A nanobody against a cupin domain from Chloroflexota

The starting design is a 116-residue nanobody that lies across strands and neighboring loops of its target, a cupin type-2 domain-containing protein from Chloroflexota. Every structure and outcome here comes from prediction, and none has been measured in a lab.

Target sequence: MKVFHLPESVKFDQHRPHAEPLHVDKMGRVLLFGLRPGQTVAEHSAPSSPVYIVVLSGKGIFTGGDGIEHVLGPGAMLVINPDESHAIRALEDALTFVAILHGSPWS

Starting nanobody: QVQLVESGGGLVRTGGSLRLSCAASGSFVDIFYTKWYRQAPGLQREWIATIVNEEFTKYASSVEGRFTGSRENEETVYLYLNNLEPEDTAVYYCEVELVFQERKYWGQGTQVTVSS

Predicted structure:
Amino acid sequence: MKVFHLPESVKFDQHRPHAEPLHVDKMGRVLLFGLRPGQTVAEHSAPSSPVYIVVLSGKGIFTGGDGIEHVLGPGAMLVINPDESHAIRALEDALTFVAILHGSPWS
Amino acid sequence: QVQLVESGGGLVRTGGSLRLSCAASGSFVDIFYTKWYRQAPGLQREWIATIVNEEFTKYASSVEGRFTGSRENEETVYLYLNNLEPEDTAVYYCEVELVFQERKYWGQGTQVTVSS
Repeated sequence: MKVFHLPESVKFDQHRPHAEPLHVDKMGRVLLFGLRPGQTVAEHSAPSSPVYIVVLSGKGIFTGGDGIEHVLGPGAMLVINPDESHAIRALEDALTFVAILHGSPWS
Repeated sequence: QVQLVESGGGLVRTGGSLRLSCAASGSFVDIFYTKWYRQAPGLQREWIATIVNEEFTKYASSVEGRFTGSRENEETVYLYLNNLEPEDTAVYYCEVELVFQERKYWGQGTQVTVSS
């Protein structure tokens, strides 16, 4: 059993979103994201995995395959379908969230 | 458009060292993991290393203790080859997967030649 005290583990990069692997095994990966205000994860998709996201701190605009913008803050959870296009932008505060995906570098 | 280039190969003597580089370029490049493979003439391609970060690394038994991977930044990963032996002679390839895309990219390979 591994225990993480989030958001104390969050790291940020000056120029781009930072993704920190918290856990990686043959069943999948758990990533901790830190975005400085205004940083974006450009539109992309995960073709073979859903993406489960839990927002930890700050607020961001989350946009899914329907193009509808959702302003989400701490405690929001979303499920992004396999191959569903999505984008993320941090607002005035640093945005932190956990993302969980299937797919492993060990398989 | 993402481009991946391996470099750093060359000719070295037995016991020598090289640093291979796997560099990705393009918009919004952020490497999640790098796998290193090698292929010697007449042999099947062999997996040798997987590098995510300092905590999450694995090596094939044939290279463990001699090869060390490290992440330089979001776009570049190194593989340090130490105590090289003639059987390490091969073309070395890297495969990357990006954080924001489940797409795999390969380079054209870099030749490592170890003389006795």

Numbering is sequential along each chain, not by an antibody scheme. In CDR1, Phe32 rests on target Pro21, Arg29, Leu31 and Pro105. In CDR2, Phe56 covers target Pro21 through Val24 and Trp106. In CDR3, Val99 and Phe100 meet target Phe33, while Glu97 and Glu102 form salt bridges with target Arg29. Framework Glu75 pairs with target Arg16. Each round makes substitutions in the nanobody and compares the result with the parent, the best design so far.

Round 1, Asp30Tyr + Phe32Leu, is expected to give a weaker binder. In the parent, Asp30 only grazes target Pro17, whereas Phe32 spans target Pro21, Arg29, Leu31 and Pro105. The variant cannot be placed with confidence. Leucine may be too small to replace the ring, though the added tyrosine could also be responsible.

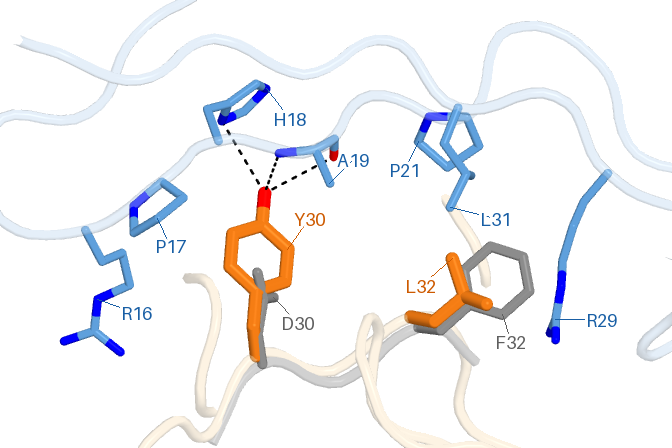
Phe32Leu and Asp30Tyr near target Pro17, Pro21, Arg29 and Leu31, with old side chains gray, new ones orange and target residues blue. Here and below, any dashes link polar atoms that lie close in one sampled model; some don't hold up in repeat predictions, and the text doesn't count them.

In round 2, Tyr33Arg + Lys58Arg, predicted affinity decreases. Tyr33 lies against target Pro105 and Lys58 against target Trp106, and no reliable pose emerges once they are replaced. Aromatic rings pack well on proline, so losing the tyrosine is a plausible cause.

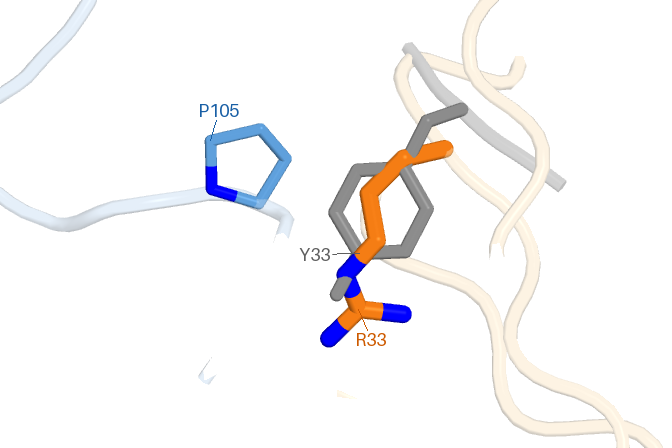
Tyr33Arg beside target Pro105.

Round 3 tries Thr57His + Glu102Ile, and predicted affinity is about unchanged. His57 brushes target Trp106 as threonine did. Ile102 keeps the packing on target Ala46 and Pro47 but gives up the salt bridge to target Arg29 and the hydrogen bonds to Ser48. Those polar contacts appear dispensable, perhaps because they barely repay the cost of taking glutamate out of water. The parent stays.

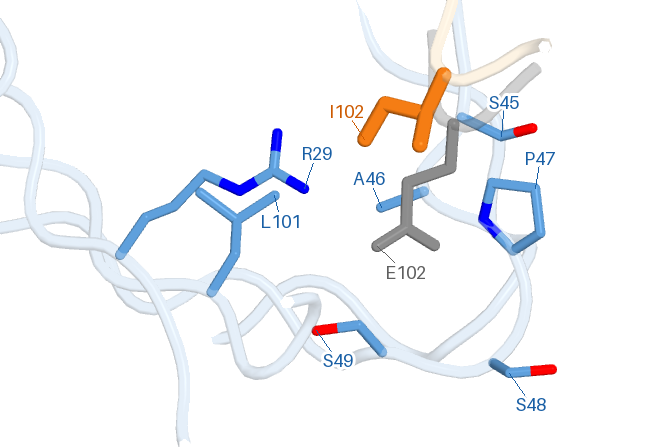
Glu102Ile with target Arg29, Ala46, Pro47 and Ser48.

Glu55Arg + Glu102Pro, in round 4, also leaves predicted affinity roughly level. Glu55 has no steady partner, while Arg55 hydrogen-bonds to the backbone of target Pro21. Pro102 loses the glutamate's polar contacts but still packs on target Ala46 and Pro47, and nanobody Arg103 now meets that proline too. Gains and losses may cancel, and neither substitution is kept.

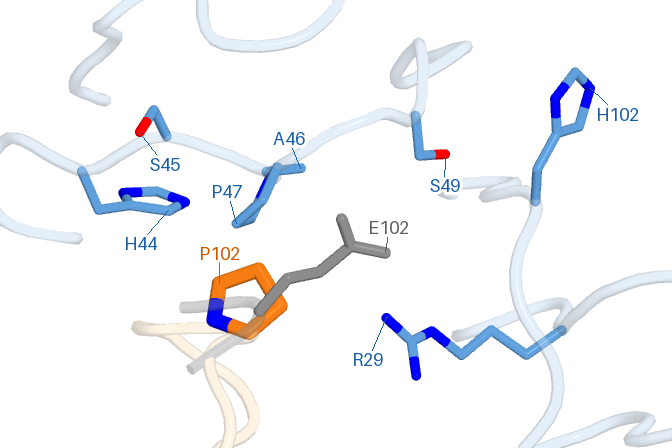
Glu102Pro with target Arg29, Ala46 and Pro47.

Round 5, Val29Thr + Thr50Asp, is expected to be a weaker binder. The parent's Val29 hydrogen-bonds to target Arg16 through backbone, and Thr50 packs on target Trp106. The variant's pose is uncertain. Threonine is close to valine in shape, so a charge pressed against the tryptophan seems the likelier problem.

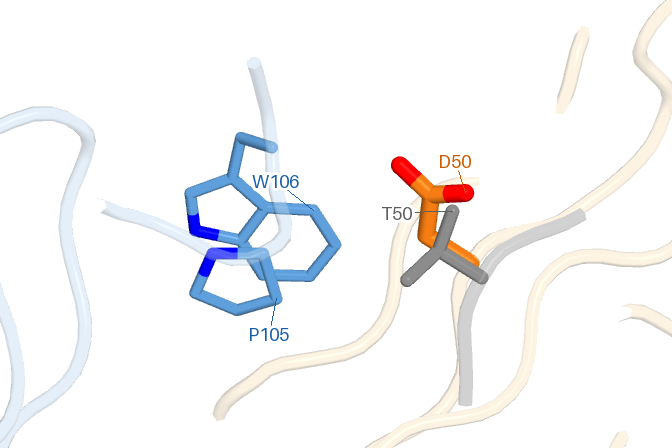
Thr50Asp beside target Pro105 and Trp106.

With Lys58Ala + Val99Trp in round 6, predicted affinity decreases. Lys58 had lain against target Trp106, and Val99 against target Ala19 and Phe33. Alanine removes most of one side chain and tryptophan may overfill the other site, but without a dependable pose the cause stays open.

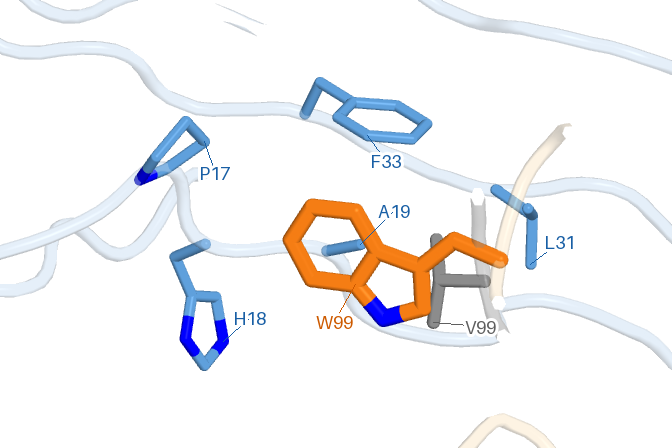
Val99Trp near target Ala19, Leu31 and Phe33.

Round 7 makes Thr50Ile + Phe100Gln, which is expected to bind more weakly. No convincing pose is found. In the parent, Thr50 touches target Trp106 and Phe100 packs on target Phe33, Val41 and His44. Polar glutamine is probably a poor match for that largely nonpolar patch, although the isoleucine may contribute.

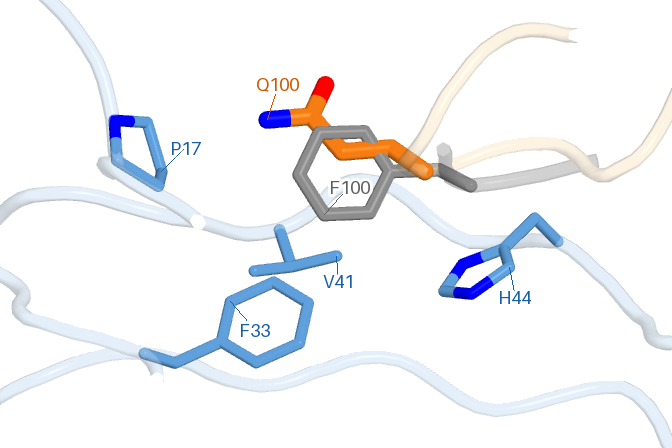
Phe100Gln with target Phe33, Val41 and His44.

Predicted affinity also decreases in round 8, with Tyr33Ser + Phe56Lys. This removes the ring on target Pro105 and the ring covering target Pro21 through Val24 and Trp106. The variant has no trustworthy placement. Neither a small serine nor a charged lysine is likely to replace such broad, flat packing.

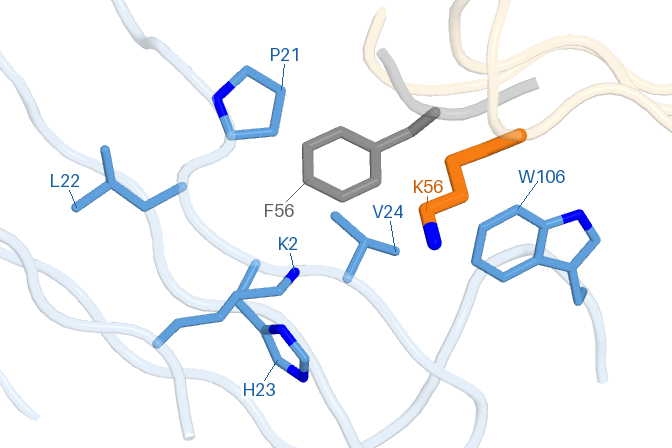
Phe56Lys with target Pro21, Leu22, His23, Val24 and Trp106.

Round 9, Thr50Phe + Phe56Val, yields a design expected to be a weaker binder. Both original residues touch target Trp106, and the variant cannot be positioned reliably. Apparently a ring at 50 does not make up for one lost at 56, and it may itself crowd the tryptophan.

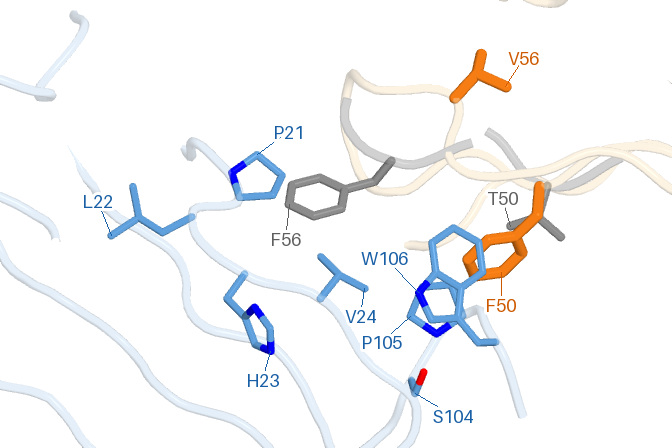
Phe56Val and Thr50Phe, laid onto the earlier design's pose, near target Pro21, Val24, Pro105 and Trp106.

In round 10, Gln101Thr + Glu102Gln, predicted affinity increases. Gln101 skims target His44 and Ser45, and Thr101 extends this light contact to Ala46 and Pro47. Gln102 still hydrogen-bonds to target Ser48 but drops the glutamate's other contacts, including the salt bridge. Elsewhere, Phe32 reaches target Val24 and Glu55 pairs with target Lys2. A neutral amide may be cheaper to bury while the nanobody settles differently, though the two substitutions cannot be separated here. This design becomes the parent.

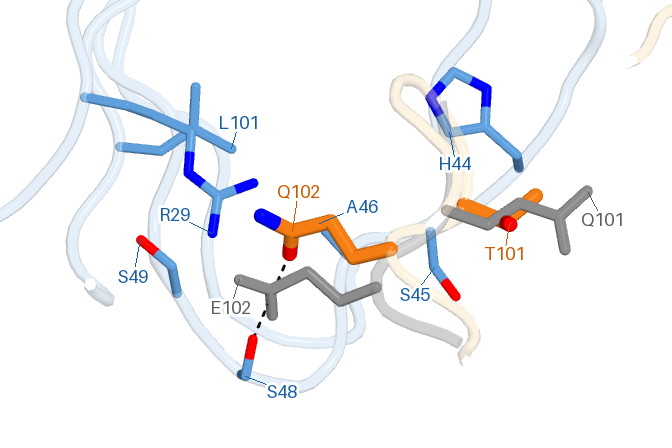
Glu102Gln and Gln101Thr with target Arg29, His44, Ser45, Ala46 and Ser48.

Round 11, Phe28Ile + Gln102Pro, is expected to be a weaker binder. Phe28 has no steady contact in this parent, and Ile28 only grazes target Ala42. Pro102 exchanges the hydrogen bond to target Ser48 for packing on Pro47, while Lys35 gains packing on target Pro105. Proline cannot donate a hydrogen bond, which may explain part of the decline.

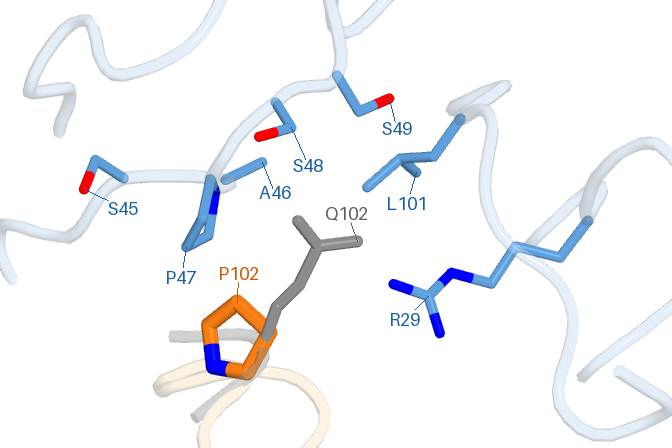
Gln102Pro with target Ala46, Pro47 and Ser48.

For Val52Trp + Val99Phe in round 12, predicted affinity decreases sharply. The parent's Val52 fits against target Pro21 and Pro105, and Val99 against target Phe33. With both enlarged, no credible pose remains, suggesting that at least one site lacks room for a ring.

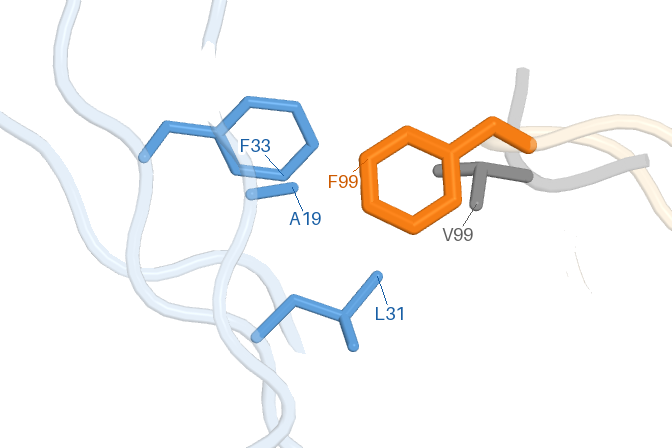
Val99Phe near target Ala19, Leu31 and Phe33.

Round 13 tries Thr34Ala + Gln102Glu, and the result is expected to be a weaker binder. Neither residue at 34 makes steady contact. The restored Glu102 packs on target Ala46 and Ser48 and hydrogen-bonds to the serine's side chain and backbone, and Lys35 gains packing on target Pro105. These additions do not explain the decline. However, the salt bridge to target Arg29 does not return, so the charge may be poorly compensated.

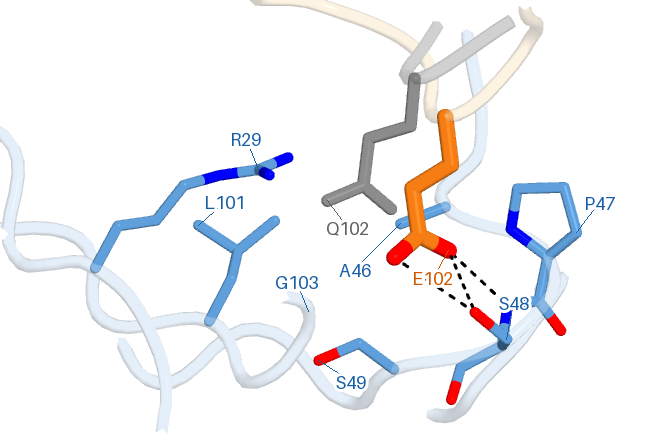
Gln102Glu with target Arg29, Ala46 and Ser48.

Phe56Leu + Gln102Tyr, in round 14, is expected to be a much weaker binder. Leu56 retains only target Val24 from the phenylalanine's broad footprint. Tyr102 trades the hydrogen bond to target Ser48 for packing on His44, Ser45, Ala46 and Leu101. Meanwhile Phe32 loses target Pro105, Glu55 loses target Lys2 and Phe100 loses target His44. A shrunken anchor at one end and added bulk at the other may shift the whole nanobody.

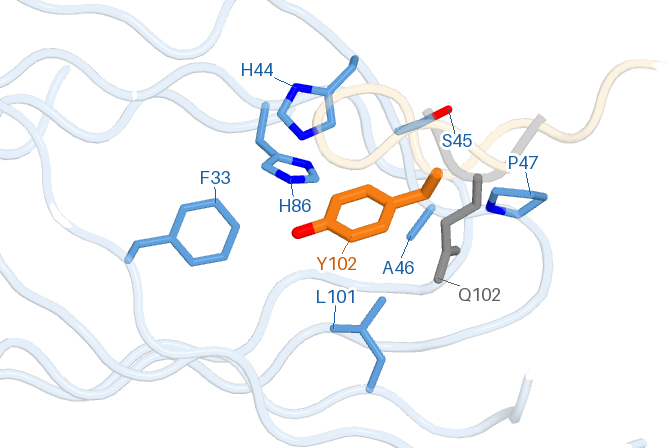
Gln102Tyr with target His44, Ser45, Ala46 and Leu101.

In round 15, Glu55Arg + Thr57Ile, predicted affinity increases. Position 55 swaps its salt bridge with target Lys2 for one with target Glu20 and adds a hydrogen bond to the backbone of target Pro21. Ile57, like threonine, just brushes target Trp106. Arginine's long reach and multiple hydrogen-bond donors make it the likelier contributor, although it brought no net gain in round 4, alongside Pro102 and without this salt bridge. Both substitutions pass into the new parent.

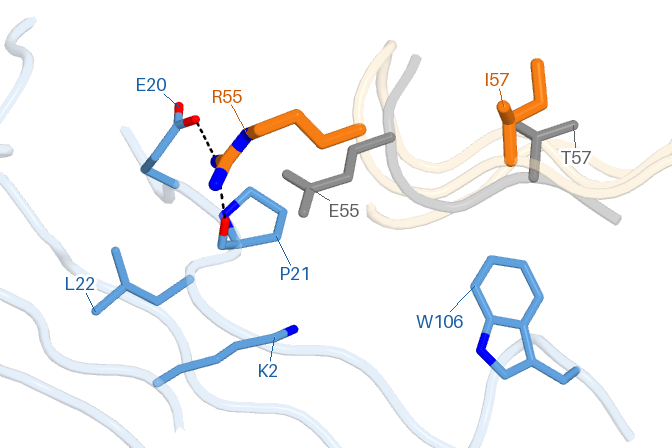
Glu55Arg and Thr57Ile with target Lys2, Glu20, Pro21 and Trp106.

With Phe32Tyr + Lys35Ser in round 16, predicted affinity decreases steeply. In the parent, Phe32 is surrounded by target Pro21, Val24, Arg29, Leu31 and Pro105, and Lys35 hydrogen-bonds to the backbone of target Pro105 and Ser107. The variant's placement is unresolved. The added hydroxyl may have no room or partner, and serine is probably too short to make the lysine's bonds.

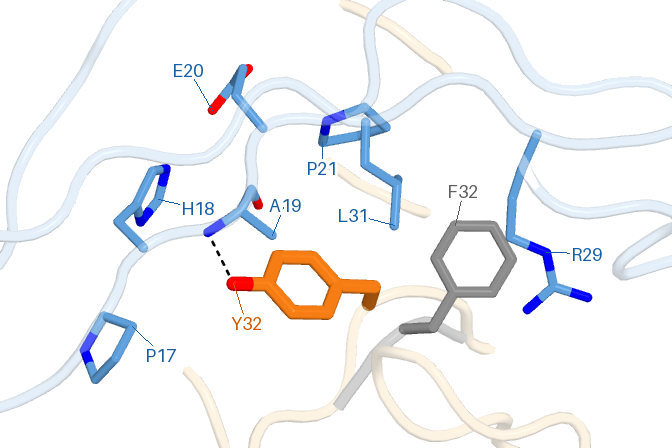
Phe32Tyr with target Pro21, Arg29 and Leu31.

Round 17, Tyr33Leu + Thr101Leu, is expected to be a far weaker binder. Leu33 still packs on target Pro105, but Leu101 loses the threonine's light contact with target His44 through Pro47. Phe32 comes away from target Pro21 and Pro105, and Thr50 also leaves Pro105. The tyrosine may therefore help seat its neighbors as well as making its own contact.

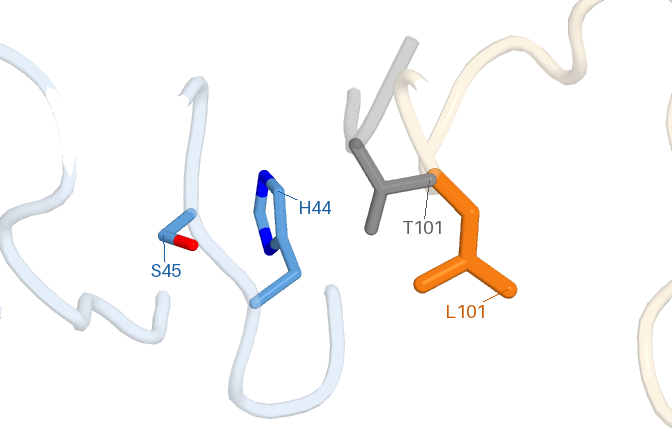
Thr101Leu near target His44 and Ser45.

In round 18, Val29Ala + Thr34Ala, predicted affinity increases. Position 29 loses its backbone hydrogen bond to target Arg16, and 34 remains without a steady partner. Phe28 gains packing on target His44, while Phe32 loses target Pro21. The contacts offer no clear explanation, though smaller side chains may let CDR1 settle better. The pair is carried forward, and its success with Ala34 points toward Glu102 as the problem in round 13.

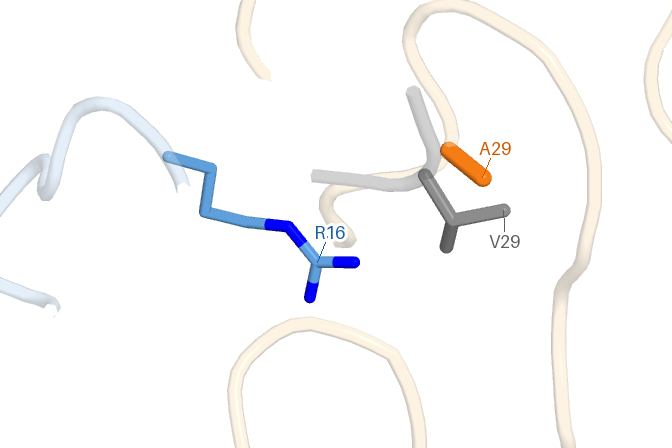
Val29Ala beside target Arg16.

Round 19 makes Tyr33Leu + Val99Tyr, and predicted affinity decreases greatly. Leu33 again keeps target Pro105. Tyr99 leaves the valine's partner, target Phe33, for target Ala19, Glu20, Pro21 and Leu31. Phe28 loses target His44, and both Phe32 and Thr50 lose target Pro105. The Pro105 losses repeat those of round 17, which implicates the shared leucine, while the bulky tyrosine may add to the displacement.

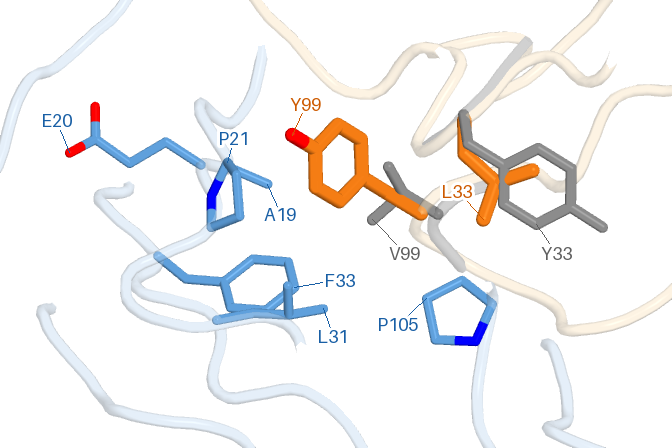
Val99Tyr and Tyr33Leu with target Ala19, Glu20, Pro21, Leu31, Phe33 and Pro105.

The best design is the one from round 18, carrying Val29Ala + Thr34Ala + Glu55Arg + Thr57Ile + Gln101Thr + Glu102Gln. It is expected to be a much stronger binder than the start, and its interface is predicted with moderate confidence.

Final nanobody: QVQLVESGGGLVRTGGSLRLSCAASGSFADIFYAKWYRQAPGLQREWIATIVNERFIKYASSVEGRFTGSRENEETVYLYLNNLEPEDTAVYYCEVELVFTQRKYWGQGTQVTVSS

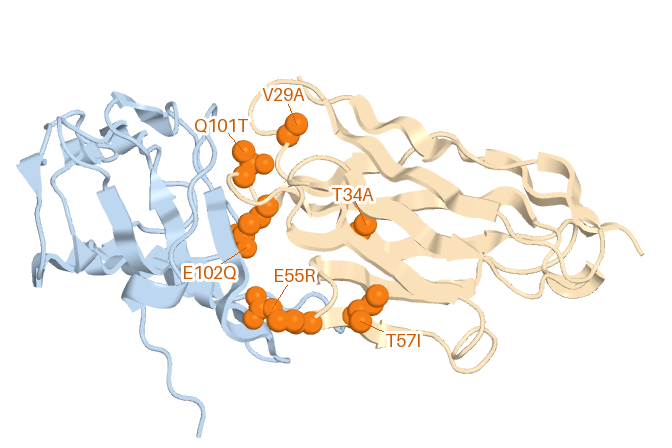
The final complex, with the target pale blue, the nanobody pale orange and side chains that differ from the start as orange spheres.

Against this target, the predictions favor keeping an aromatic core: Phe32 on target Arg29, Leu31 and Pro105, Tyr33 on target Pro105, Phe56 across target Pro21 through Val24 and Trp106, and Phe100 on target Phe33, Val41 and His44. Between these, they favor compact residues: Thr50 and Val52 around target Pro105, and Val99 on target Phe33. Lys58 stays against target Trp106, and Glu75 and Glu97 keep their salt bridges to target Arg16 and Arg29.

The predicted gains come around this core, with arginine at 55 reaching target Glu20, isoleucine at 57, alanines at 29 and 34, and threonine at 101. At 102 they favor neutral glutamine, which in the final design packs on target Ala46 and Ser48 and hydrogen-bonds to the backbone of target His102. Since all substitutions came in pairs, these individual preferences are inferences. The predictions argue against replacing the core rings, enlarging 50, 52 or 99, shortening Lys35, or restoring the charge at 102 simply to add contacts.